The target is the HTH-type transcriptional repressor AcnR from Ruminococcus, a bacterial DNA-binding protein; the sequence shown may be one domain of it. The binder is an antibody Fv. Every structure here is a computed model, and every reported effect on binding comes from a calculated interface score, not from an experiment.

Target: MRTETAGVTETLIESAKKEFLEHGFQNANLRRISSESGVSTGSIYTRFGDKAGLFSAVVKPAADGLMELYLEA

Starting design: VH: QVQLQQSGTELKKPGASVKISCKATGYSSNGLLMEWIKQRPGHGLEWIGEIALRYRDTNYNENFKGKATFTANTSSNTVYMQLSSLTSEDSAVYYCARFDKTENSLYWGQGTLVTVSA VL: DIVMTQSQKFMSTSVGDRVSVTCKASQNVYNNLAWYQEKPGQSPKTLIYSASNRASGVPDRFTGSASGTDFTLTITNVQSEDLAEYFCQQSSVSPNTFGGGTKLEIK

In silico complex, binder last:
Amino acid sequence: MRTETAGVTETLIESAKKEFLEHGFQNANLRRISSESGVSTGSIYTRFGDKAGLFSAVVKPAADGLMELYLEA
Amino acid sequence: QVQLQQSGTELKKPGASVKISCKATGYSSNGLLMEWIKQRPGHGLEWIGEIALRYRDTNYNENFKGKATFTANTSSNTVYMQLSSLTSEDSAVYYCARFDKTENSLYWGQGTLVTVSA
Amino acid sequence: DIVMTQSQKFMSTSVGDRVSVTCKASQNVYNNLAWYQEKPGQSPKTLIYSASNRASGVPDRFTGSASGTDFTLTITNVQSEDLAEYFCQQSSVSPNTFGGGTKLEIK
């Protein structure tokens, strides 16, 4: 279950990225993310609080990477 | 286009259980999200819970924990809801609904009437 | 849980009129709001998804709009077949709660 949970989290993040890219934040739908990733909307809510929390998790790696590039310049 | 066929009317006595089936035909089985909704006159629509079929991940409204249990048979594209320890408060029409990715909303089954009486 | 409030439980109107059904969320649900129509003897059908998008086959006299947490279903040129109960549902936070419903009567 731990290994599957880690893989589930990666699948969830990838599904969320796709949803936000294709539909924008306001229209992005946890049901579609749930359908794609295989976790219920309840599990998404438990992990991230709400859509805004999920969005933050999706963008944090990119934001951190941009900061690293900026600091190295 | 998804079509949902629910099992027929159920007449039950208090204390019994009932298992309602919801068979999906048409398109797509992977990554599907199914929801269950209760409707009683004067109480509107109550969301019972959901099952995300890839991992059979279930999530129940707190008000239905211990009352409702979802299962699925993916080879037959069928999901089930079992209601336990029936009381007269469980008399209702029960809908299954499938999330439709294209219309970003629910497609509803025809409903199953459950009547619980002594 | 997010409470979806439809303050008007009953509304009465006439053919050709314009009517607005309202739904208020207790917190931000973004555009994750749908409107369903339940005609007598039929199961619910989607009218509007994502707050303002009409479902396939829904006449353009049905429109959805949003202002913050206030959502409106507007029906223009009301027809006799619009006799139904109308429900909102949010899908931003589990449980995906419904409004209490608004029964529209046509004179």
């Amino acid at each position: 279950m731990r290994t599957e949970t880690a893989g589930v989290t990666e699948t969830l993040i990838e599904s969320a990225k796709k949803e936000f890219l294709e539909h924008g934040f306001q229209n992005a739908n946890l049901r579609r993310i749930s359908s794609e990733s295989g976790v219920s909307t309840g599990s998404i809510y438990t992990r991230f609080g709400d859509k805004a929390g999920l969005f933050s998790a999706v963008v944090k790696p990119a934001a951190d990477g941009l900061m690293e590039l900026y600091l190295e310049a | 286009q998804v079509q949902l066929q629910q099992s027929g009317t159920e007449l039950k006595k208090p204390g019994a259980s009932v298992k309602i089936s919801c068979k999906a035909t048409g398109y797509s089985s992977n990554g599907l999200l199914m929801e269950w909704i209760k409707q009683r006159p004067g109480h509107g629509l109550e969301w019972i819970g959901e099952i995300a079929l890839r991992y059979r991940d279930t999530n129940y409204n707190e008000n239905f924990k211990g009352k409702a249990t979802f299962t699925a048979n993916t080879s037959s594209n069928t999901v089930y809801m079992q209601l336990s320890s029936l009381t007269s408060e469980d008399s209702a029409v029960y809908y299954c609904a499938r999330f439709d990715k294209t219309e970003n909303s629910l497609y509803w089954g025809q409903g199953t009437l459950v009547t619980v009486s002594a | 849980d997010i409470v979806m409030t439809q303050s008007q439980k009953f509304m009465s109107t006439s053919v050709g009129d314009r009517v607005s059904v309202t739904c208020k969320a207790s917190q931000n649900v973004y555009n994750n709001l749908a409107w369903y129509q339940e005609k007598p003897g039929q199961s619910p059908k989607t009218l509007i998804y994502s707050a303002s998008n009409r479902a396939s086959g829904v006449p353009d006299r049905f429109t959805g709009s949003a202002s913050g947490t206030d959502f409106t279903l507007t029906i223009t040129n009301v027809q006799s077949e619009d006799l139904a109960e109308y429900f909102c549902q949010q899908s931003s936070v589990s449980p995906n709660t419904f409004g209490g419903g608004t029964k529209l009567e046509i004179k």

Residues are numbered sequentially along each chain, not by an antibody scheme. The prefixes H: and L: mark the binder's heavy and light chains; residues without a prefix belong to the target.

In the starting model, the heavy chain covers most of the site. H:E35 forms a salt bridge with R31, and H:L33, H:F99 and H:L106 lie against the same arginine. H:E50 and H:D57 hydrogen-bond around S40, T41, G42 and S43, while H:A52 and H:Y55 cover G38 and its neighbors. H:R54 reaches the backbone of E36, and H:K101 pairs with the E36 side chain. The light chain adds H-bonds from L:N31 and L:N32 near Q26 to A28, and L:Q89 bonds to R31. This design is the first baseline.

### Round 1: H:D57H + L:N31Q

H:D57H, in CDR-H2, is combined with L:N31Q, in CDR-L1. Predicted affinity decreases, so the baseline stays. H:D57 hydrogen-bonds to S40, through both backbone and side chain, and to S43; H:H57 has none of these bonds and rests against V8 instead. L:N31 bonds to Q26 and N27, whereas the longer L:Q31 keeps only packing against N27. Lost polar contacts on both chains probably explain the drop, though the two mutations cannot be separated.

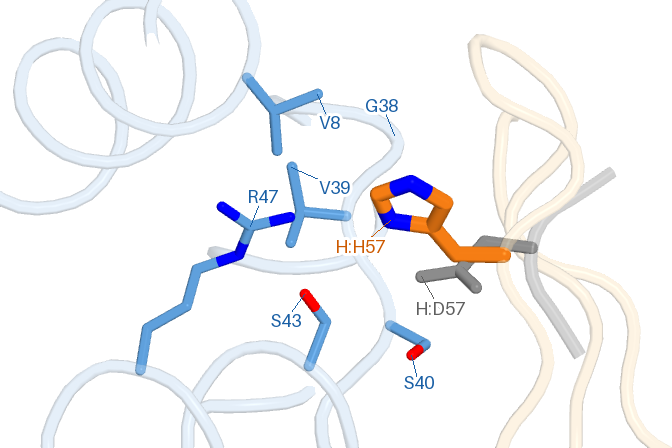
Close-up of H:D57H, with target residues V8, G38, V39, S40, S43 and R47. Here and below, any dashes link polar atoms that lie close in one sampled model; a bond that most other predictions lack is treated as absent in the text.

### Round 2: H:E35K + H:R54G

This round joins H:E35K in CDR-H1 to H:R54G in CDR-H2. The variant scores far below the baseline in the prediction and is not carried forward. In the baseline, H:E35 pairs with R31 and H:R54 hydrogen-bonds to the backbone of E36. The variant's complex is not modelled with confidence, so its new contacts cannot be read. A likely contributor is charge: lysine at position 35 would set a positive group near the positive R31.

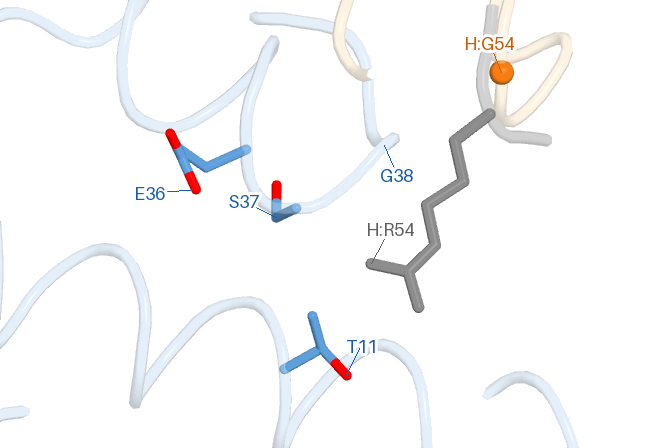
Close-up of H:R54G, the variant laid onto the earlier design's pose, with target residues T11, E36, S37 and G38.

### Round 3: H:K101T + H:L106F

Two CDR-H3 mutations, H:K101T and H:L106F, are made together. The pair comes out ahead in the prediction and becomes the new baseline. H:K101 gives up its salt bridge with E36, and the smaller H:T101 lies against S35 and E36. H:F106 stays on R31, as H:L106 did, but with an aromatic ring. Nearby, H:L32 gains a backbone-to-backbone H-bond with S35 and contact with G38, while H:L33 moves from R31 to S34. The broader contact of phenylalanine with R31 may help, but the pair shares the credit.

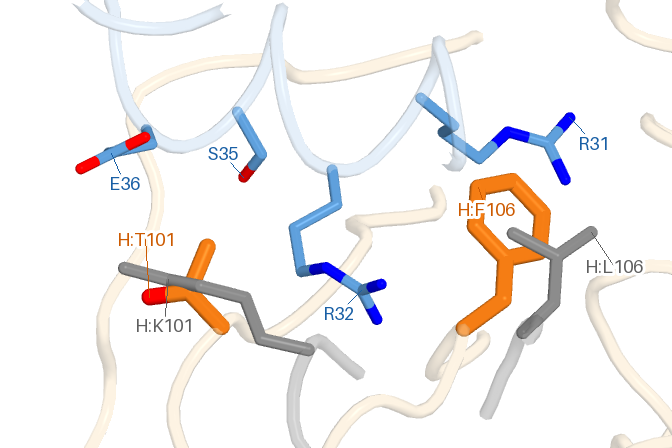
Close-up of H:K101T + H:L106F, with target residues R31, R32, S35 and E36.

### Round 4: H:L32Y + H:N104P

H:L32Y in CDR-H1 is paired with H:N104P in CDR-H3. Predicted affinity decreases against the round 3 baseline, which is kept. H:L32 bonds to S35 through its backbone and covers G38; H:Y32 has only slight contact with S35. H:N104 hydrogen-bonds to R32, a bond that H:P104, with no polar side chain, does not replace. H:R54 also trades its bonds at S37 and G38 for one to the backbone of E36. The loss of these polar contacts plausibly outweighs the contacts H:L33 and H:Y55 regain on R31 and G38.

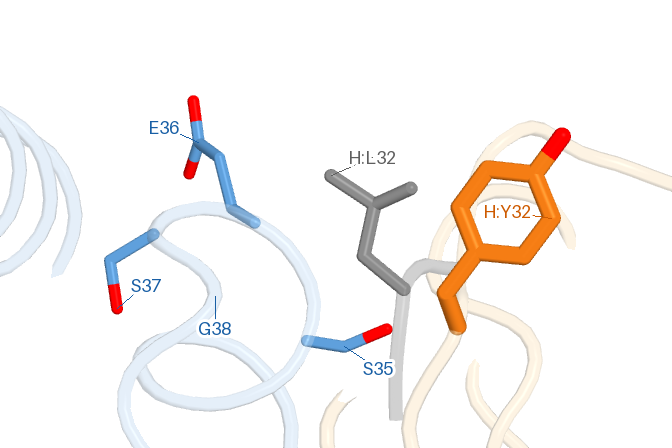
Close-up of H:L32Y, with target residues S35, E36, S37 and G38.

### Round 5: H:E50Q + H:N104R

H:E50Q in CDR-H2 comes with H:N104R in CDR-H3. The double mutant falls far behind in the prediction, and the baseline is unchanged. H:E50 lies against S40 and T41 and hydrogen-bonds to T41 and to the backbone of T41 and G42. H:N104 bonds to R32. No trustworthy model of the variant's interface emerges. One plausible cause is charge: glutamine removes a negative group, and H:R104 puts a positive one where R32 is already positive.

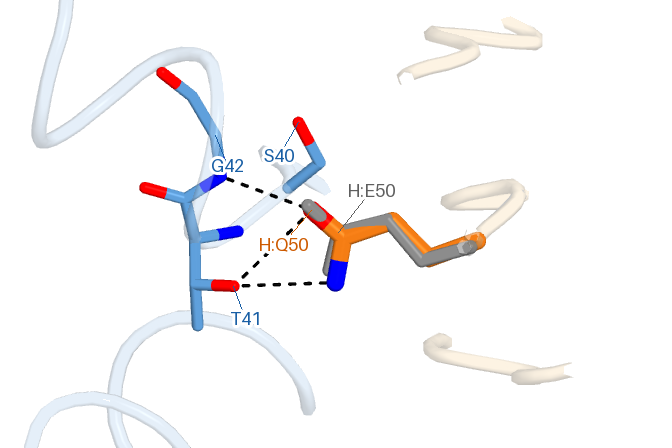
Close-up of H:E50Q, with target residues S40, T41 and G42.

### Round 6: H:L33S + H:D57K

H:L33S in CDR-H1 is tested with H:D57K in CDR-H2. It scores far below the baseline, by prediction, and is dropped. H:L33 covers S34, S35 and S40, and H:D57 hydrogen-bonds to S40 and S43. The variant again lacks a reliable pose, so what replaces these contacts is unknown. Serine offers much less nonpolar surface than leucine, and lysine reverses the charge of aspartate; either could contribute.

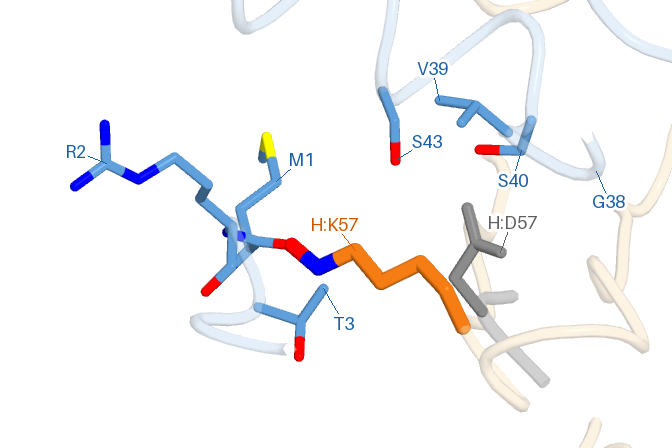
Close-up of H:D57K, with target residues M1, R2, T3, G38, V39, S40 and S43.

### Round 7: H:Y55F + H:F99K

H:Y55F in CDR-H2 and H:F99K in CDR-H3 are made together. The result is a decrease in predicted affinity, and the baseline stands. H:F55 remains against V8 and V39 but, without the tyrosine hydroxyl, loses the H-bonds to T11 and the backbone of G7. H:K99 keeps contact with R32 and S35 but leaves R31. Losing the hydroxyl on one side and an aromatic ring on the other is the likely reason.

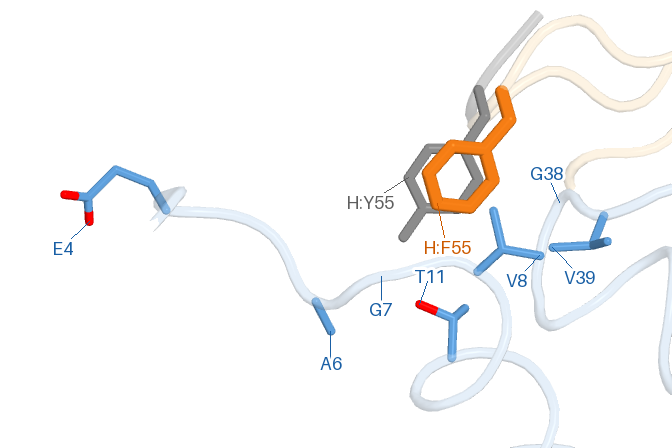
Close-up of H:Y55F, with target residues E4, A6, G7, V8, T11, G38 and V39.

### Round 8: H:N30S + H:E35D

Both mutations, H:N30S and H:E35D, fall in CDR-H1. In the prediction the variant comes out behind, and the baseline remains. H:N30 has only slight contact with S35, and H:S30 has no steady contact at all. H:D35 keeps the salt bridge with R31, and H:E50 even gains one to the same arginine. Contacts from H:F99 to S35 and from H:T101 to E36 disappear. Aspartate's shorter side chain may disturb the packing around it, but the contacts do not settle the matter.

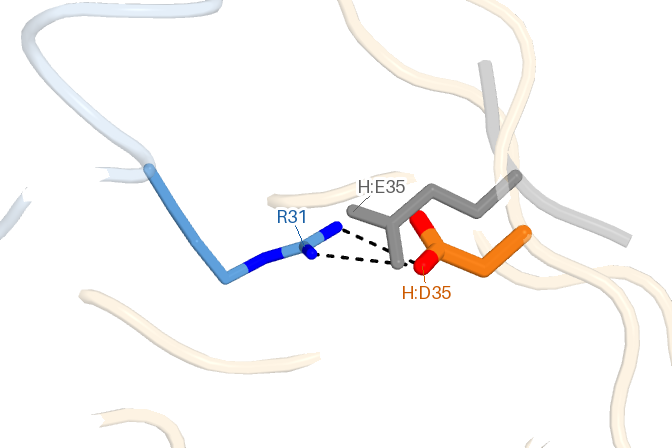
Close-up of H:E35D, with target residue R31.

### Round 9: H:R54K + L:N32L

H:R54K in CDR-H2 is joined by L:N32L in CDR-L1. The variant scores below the baseline in the prediction and is set aside. H:R54 bonds to the backbone of S37 and G38; H:K54 retains only its packing against G38. L:N32 bonds to the backbone of L30, and L:L32 swaps that for wider contact with N29, L30 and K51. More nonpolar contact apparently does not make up for the missing H-bonds.

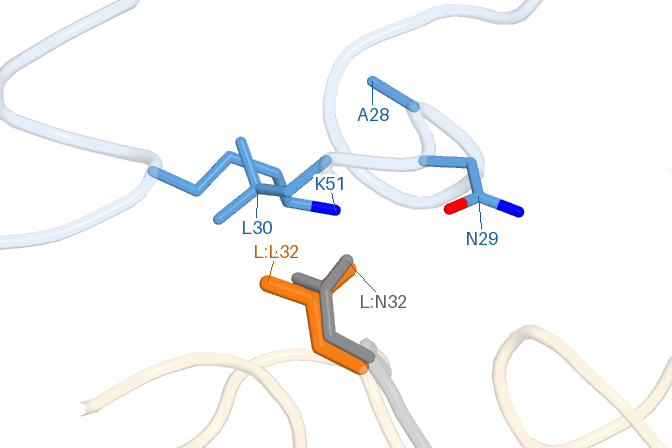
Close-up of L:N32L, with target residues A28, N29, L30 and K51.

### Round 10: H:E35D + L:S91L

H:E35D returns, now with L:S91L in CDR-L3. Predicted affinity decreases, and the baseline is retained. H:D35 again holds its salt bridge with R31. L:S91 has only marginal contact with L30 and R31, while L:L91 sits firmly against R31. Even so, H:L32 loses its contacts with S35 and G38, and H:Y55 loses its bond to the backbone of G7. Leucine's nonpolar side chain offers nothing to R31's charge, which may be why the added contact fails to pay.

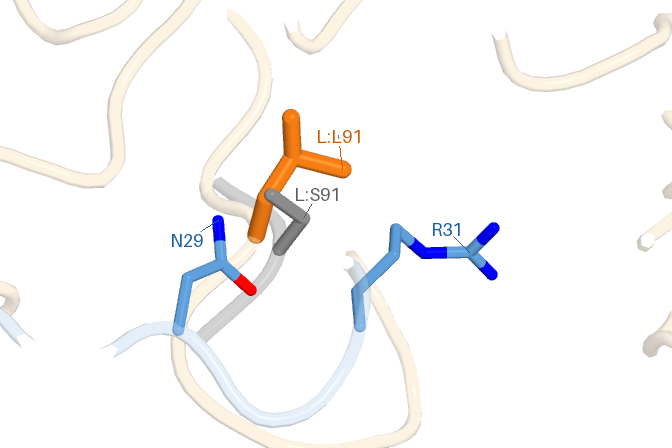
Close-up of L:S91L, the old binder laid onto the new pose, with target residues N29 and R31.

### Round 11: H:R54Q + H:Y55S

Two neighbors in CDR-H2 change at once: H:R54Q and H:Y55S. The pair comes out behind in the prediction, leaving the baseline as it is. H:Q54 makes no steady contact, so the bonds to the backbone of S37 and G38 are gone. H:S55 gains a bond to the backbone of G38 but gives up those to G7 and T11, along with the packing on V8 and V39. Smaller side chains that cover less of the target are a reasonable explanation.

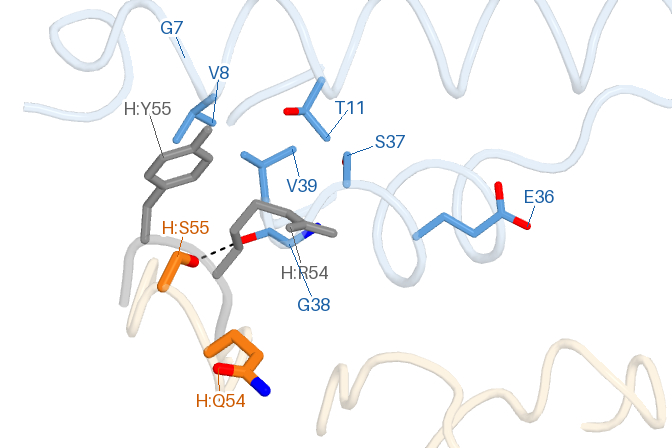
Close-up of H:R54Q + H:Y55S, with target residues G7, V8, T11, E36, S37, G38 and V39.

### Round 12: H:L33I + L:S50I

H:L33I in CDR-H1 accompanies L:S50I in CDR-L2. Predicted affinity is essentially unchanged, and the baseline is kept. H:I33 covers G38 and S40 rather than S34, S35 and S40. L:S50 hydrogen-bonds to N29, while L:I50 lies against N27 and N29. H:E50 gains a bond to S40 but loses contacts at T41. Gains and losses seem to balance, consistent with isoleucine being about as large and nonpolar as leucine.

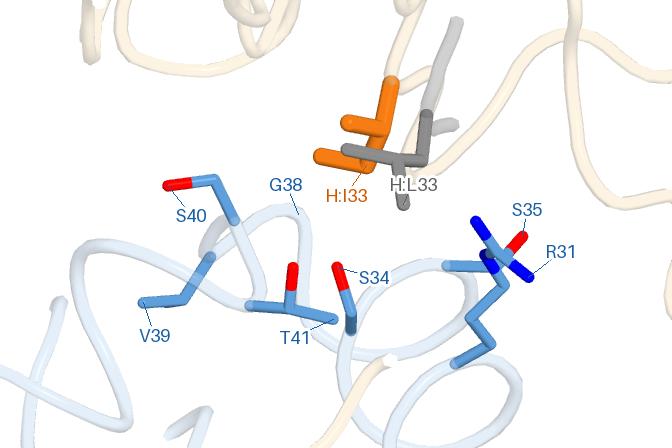
Close-up of H:L33I, with target residues R31, S34, S35, G38, V39, S40 and T41.

### Round 13: L:S91D + L:S92D

Adjacent serines in CDR-L3 both become aspartate: L:S91D and L:S92D. The double mutant scores above the baseline in the prediction and replaces it. Both serines have only slight contact with the target. L:D91 forms a salt bridge with R31 and hydrogen-bonds to N29, and L:D92 forms a salt bridge with K51. Two negative charges facing two positive ones probably account for the gain, despite lost H-bonds from H:Y55 to T11 and G7. The share of each aspartate is unknown.

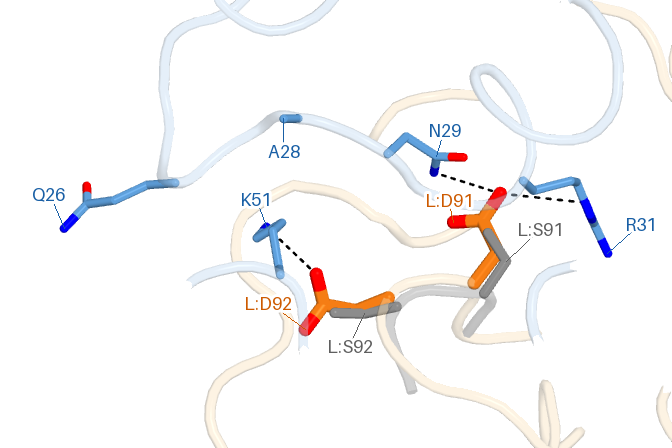
Close-up of L:S91D + L:S92D, the old binder laid onto the new pose, with target residues Q26, A28, N29, R31 and K51.

### Round 14: L:D91I + L:S94R

L:D91I and L:S94R, both in CDR-L3, are applied to the round 13 baseline. Predicted affinity decreases by a large margin, and that baseline stays. L:I91 still touches R31 but has neither the salt bridge nor the H-bonds to N29. L:R94 keeps a bond to T41 but loses its backbone bond to Y45. Removing a negative charge beside R31 while adding a positive one nearby is a likely cause.

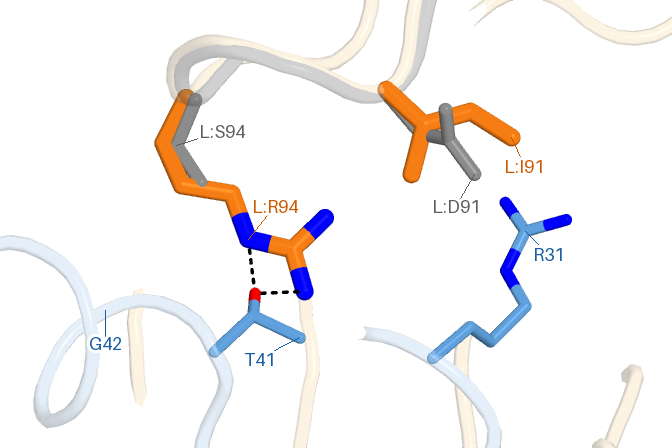
Close-up of L:D91I + L:S94R, the old binder laid onto the new pose, with target residues R31, T41 and G42.

### Round 15: H:A52L + L:V93S

H:A52L in CDR-H2 is combined with L:V93S in CDR-L3. The variant falls far behind the baseline in the prediction and is rejected. H:L52 touches the same residues as H:A52, namely G38, V39 and S40, and L:S93 makes firmer contact with Y45 than L:V93 does. Around them, however, H:L32 loses its contacts with S35 and G38. The bulkier leucine may crowd this spot, but the contacts alone do not explain so large a drop.

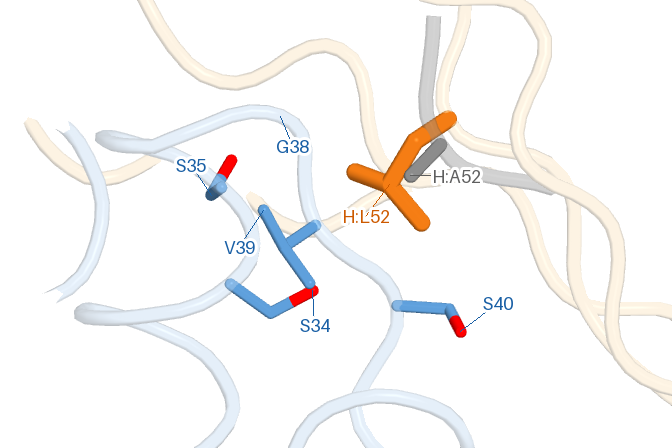
Close-up of H:A52L, with target residues S34, S35, G38, V39 and S40.

### The best design and what the target wants

The best design is the round 13 baseline, which carries H:K101T + H:L106F + L:S91D + L:S92D. It scores far above the starting design in the prediction, and its modelled interface is held with moderate confidence.

Final design: VH: QVQLQQSGTELKKPGASVKISCKATGYSSNGLLMEWIKQRPGHGLEWIGEIALRYRDTNYNENFKGKATFTANTSSNTVYMQLSSLTSEDSAVYYCARFDTTENSFYWGQGTLVTVSA VL: DIVMTQSQKFMSTSVGDRVSVTCKASQNVYNNLAWYQEKPGQSPKTLIYSASNRASGVPDRFTGSASGTDFTLTITNVQSEDLAEYFCQQDDVSPNTFGGGTKLEIK

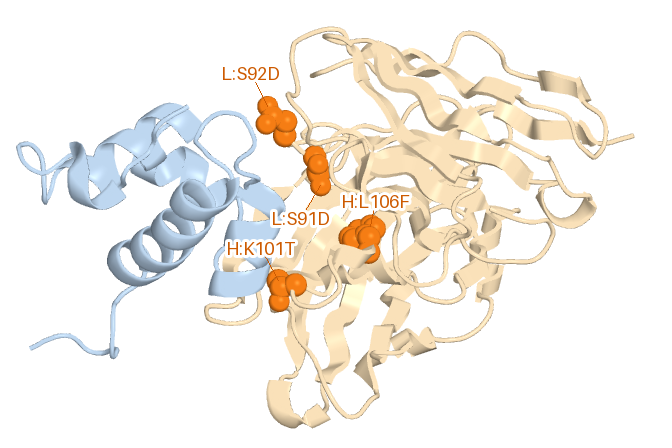
The whole final complex, target in pale blue and binder in pale orange, with the side chains that differ from the start as orange spheres.

Because mutations always come in pairs, each lesson below is what the predictions favor, not a proven effect of one residue.

The predictions favor negative charge facing the target's R31 and K51. H:E35 and L:D91 both pair with R31, and L:D92 pairs with K51. Lysine at H:35 accompanies a large loss, and even aspartate there falls behind twice. At L:91, leucine and isoleucine both touch R31, yet both appear in variants that lose ground. Aromatic side chains also suit R31: H:F106 arrives with a gain, and replacing H:F99 with lysine accompanies a loss.

Around G38 to S43, the target seems to want polar side chains that can hydrogen-bond. H:E50 and H:D57 fill this role, and every replacement tried at either position is part of a losing pair. H:R54 reaches the backbone of S37 and G38, and glycine, lysine and glutamine all appear in weaker predictions. H:Y55 is best left as tyrosine, since neither phenylalanine nor serine keeps up. H:A52 is best kept small, though that rests on one unexplained result.

H:L33 should stay nonpolar: isoleucine holds level, while serine is part of a large loss. Things to avoid are added positive charge near R31 and R32, and trading H-bonds for nonpolar bulk.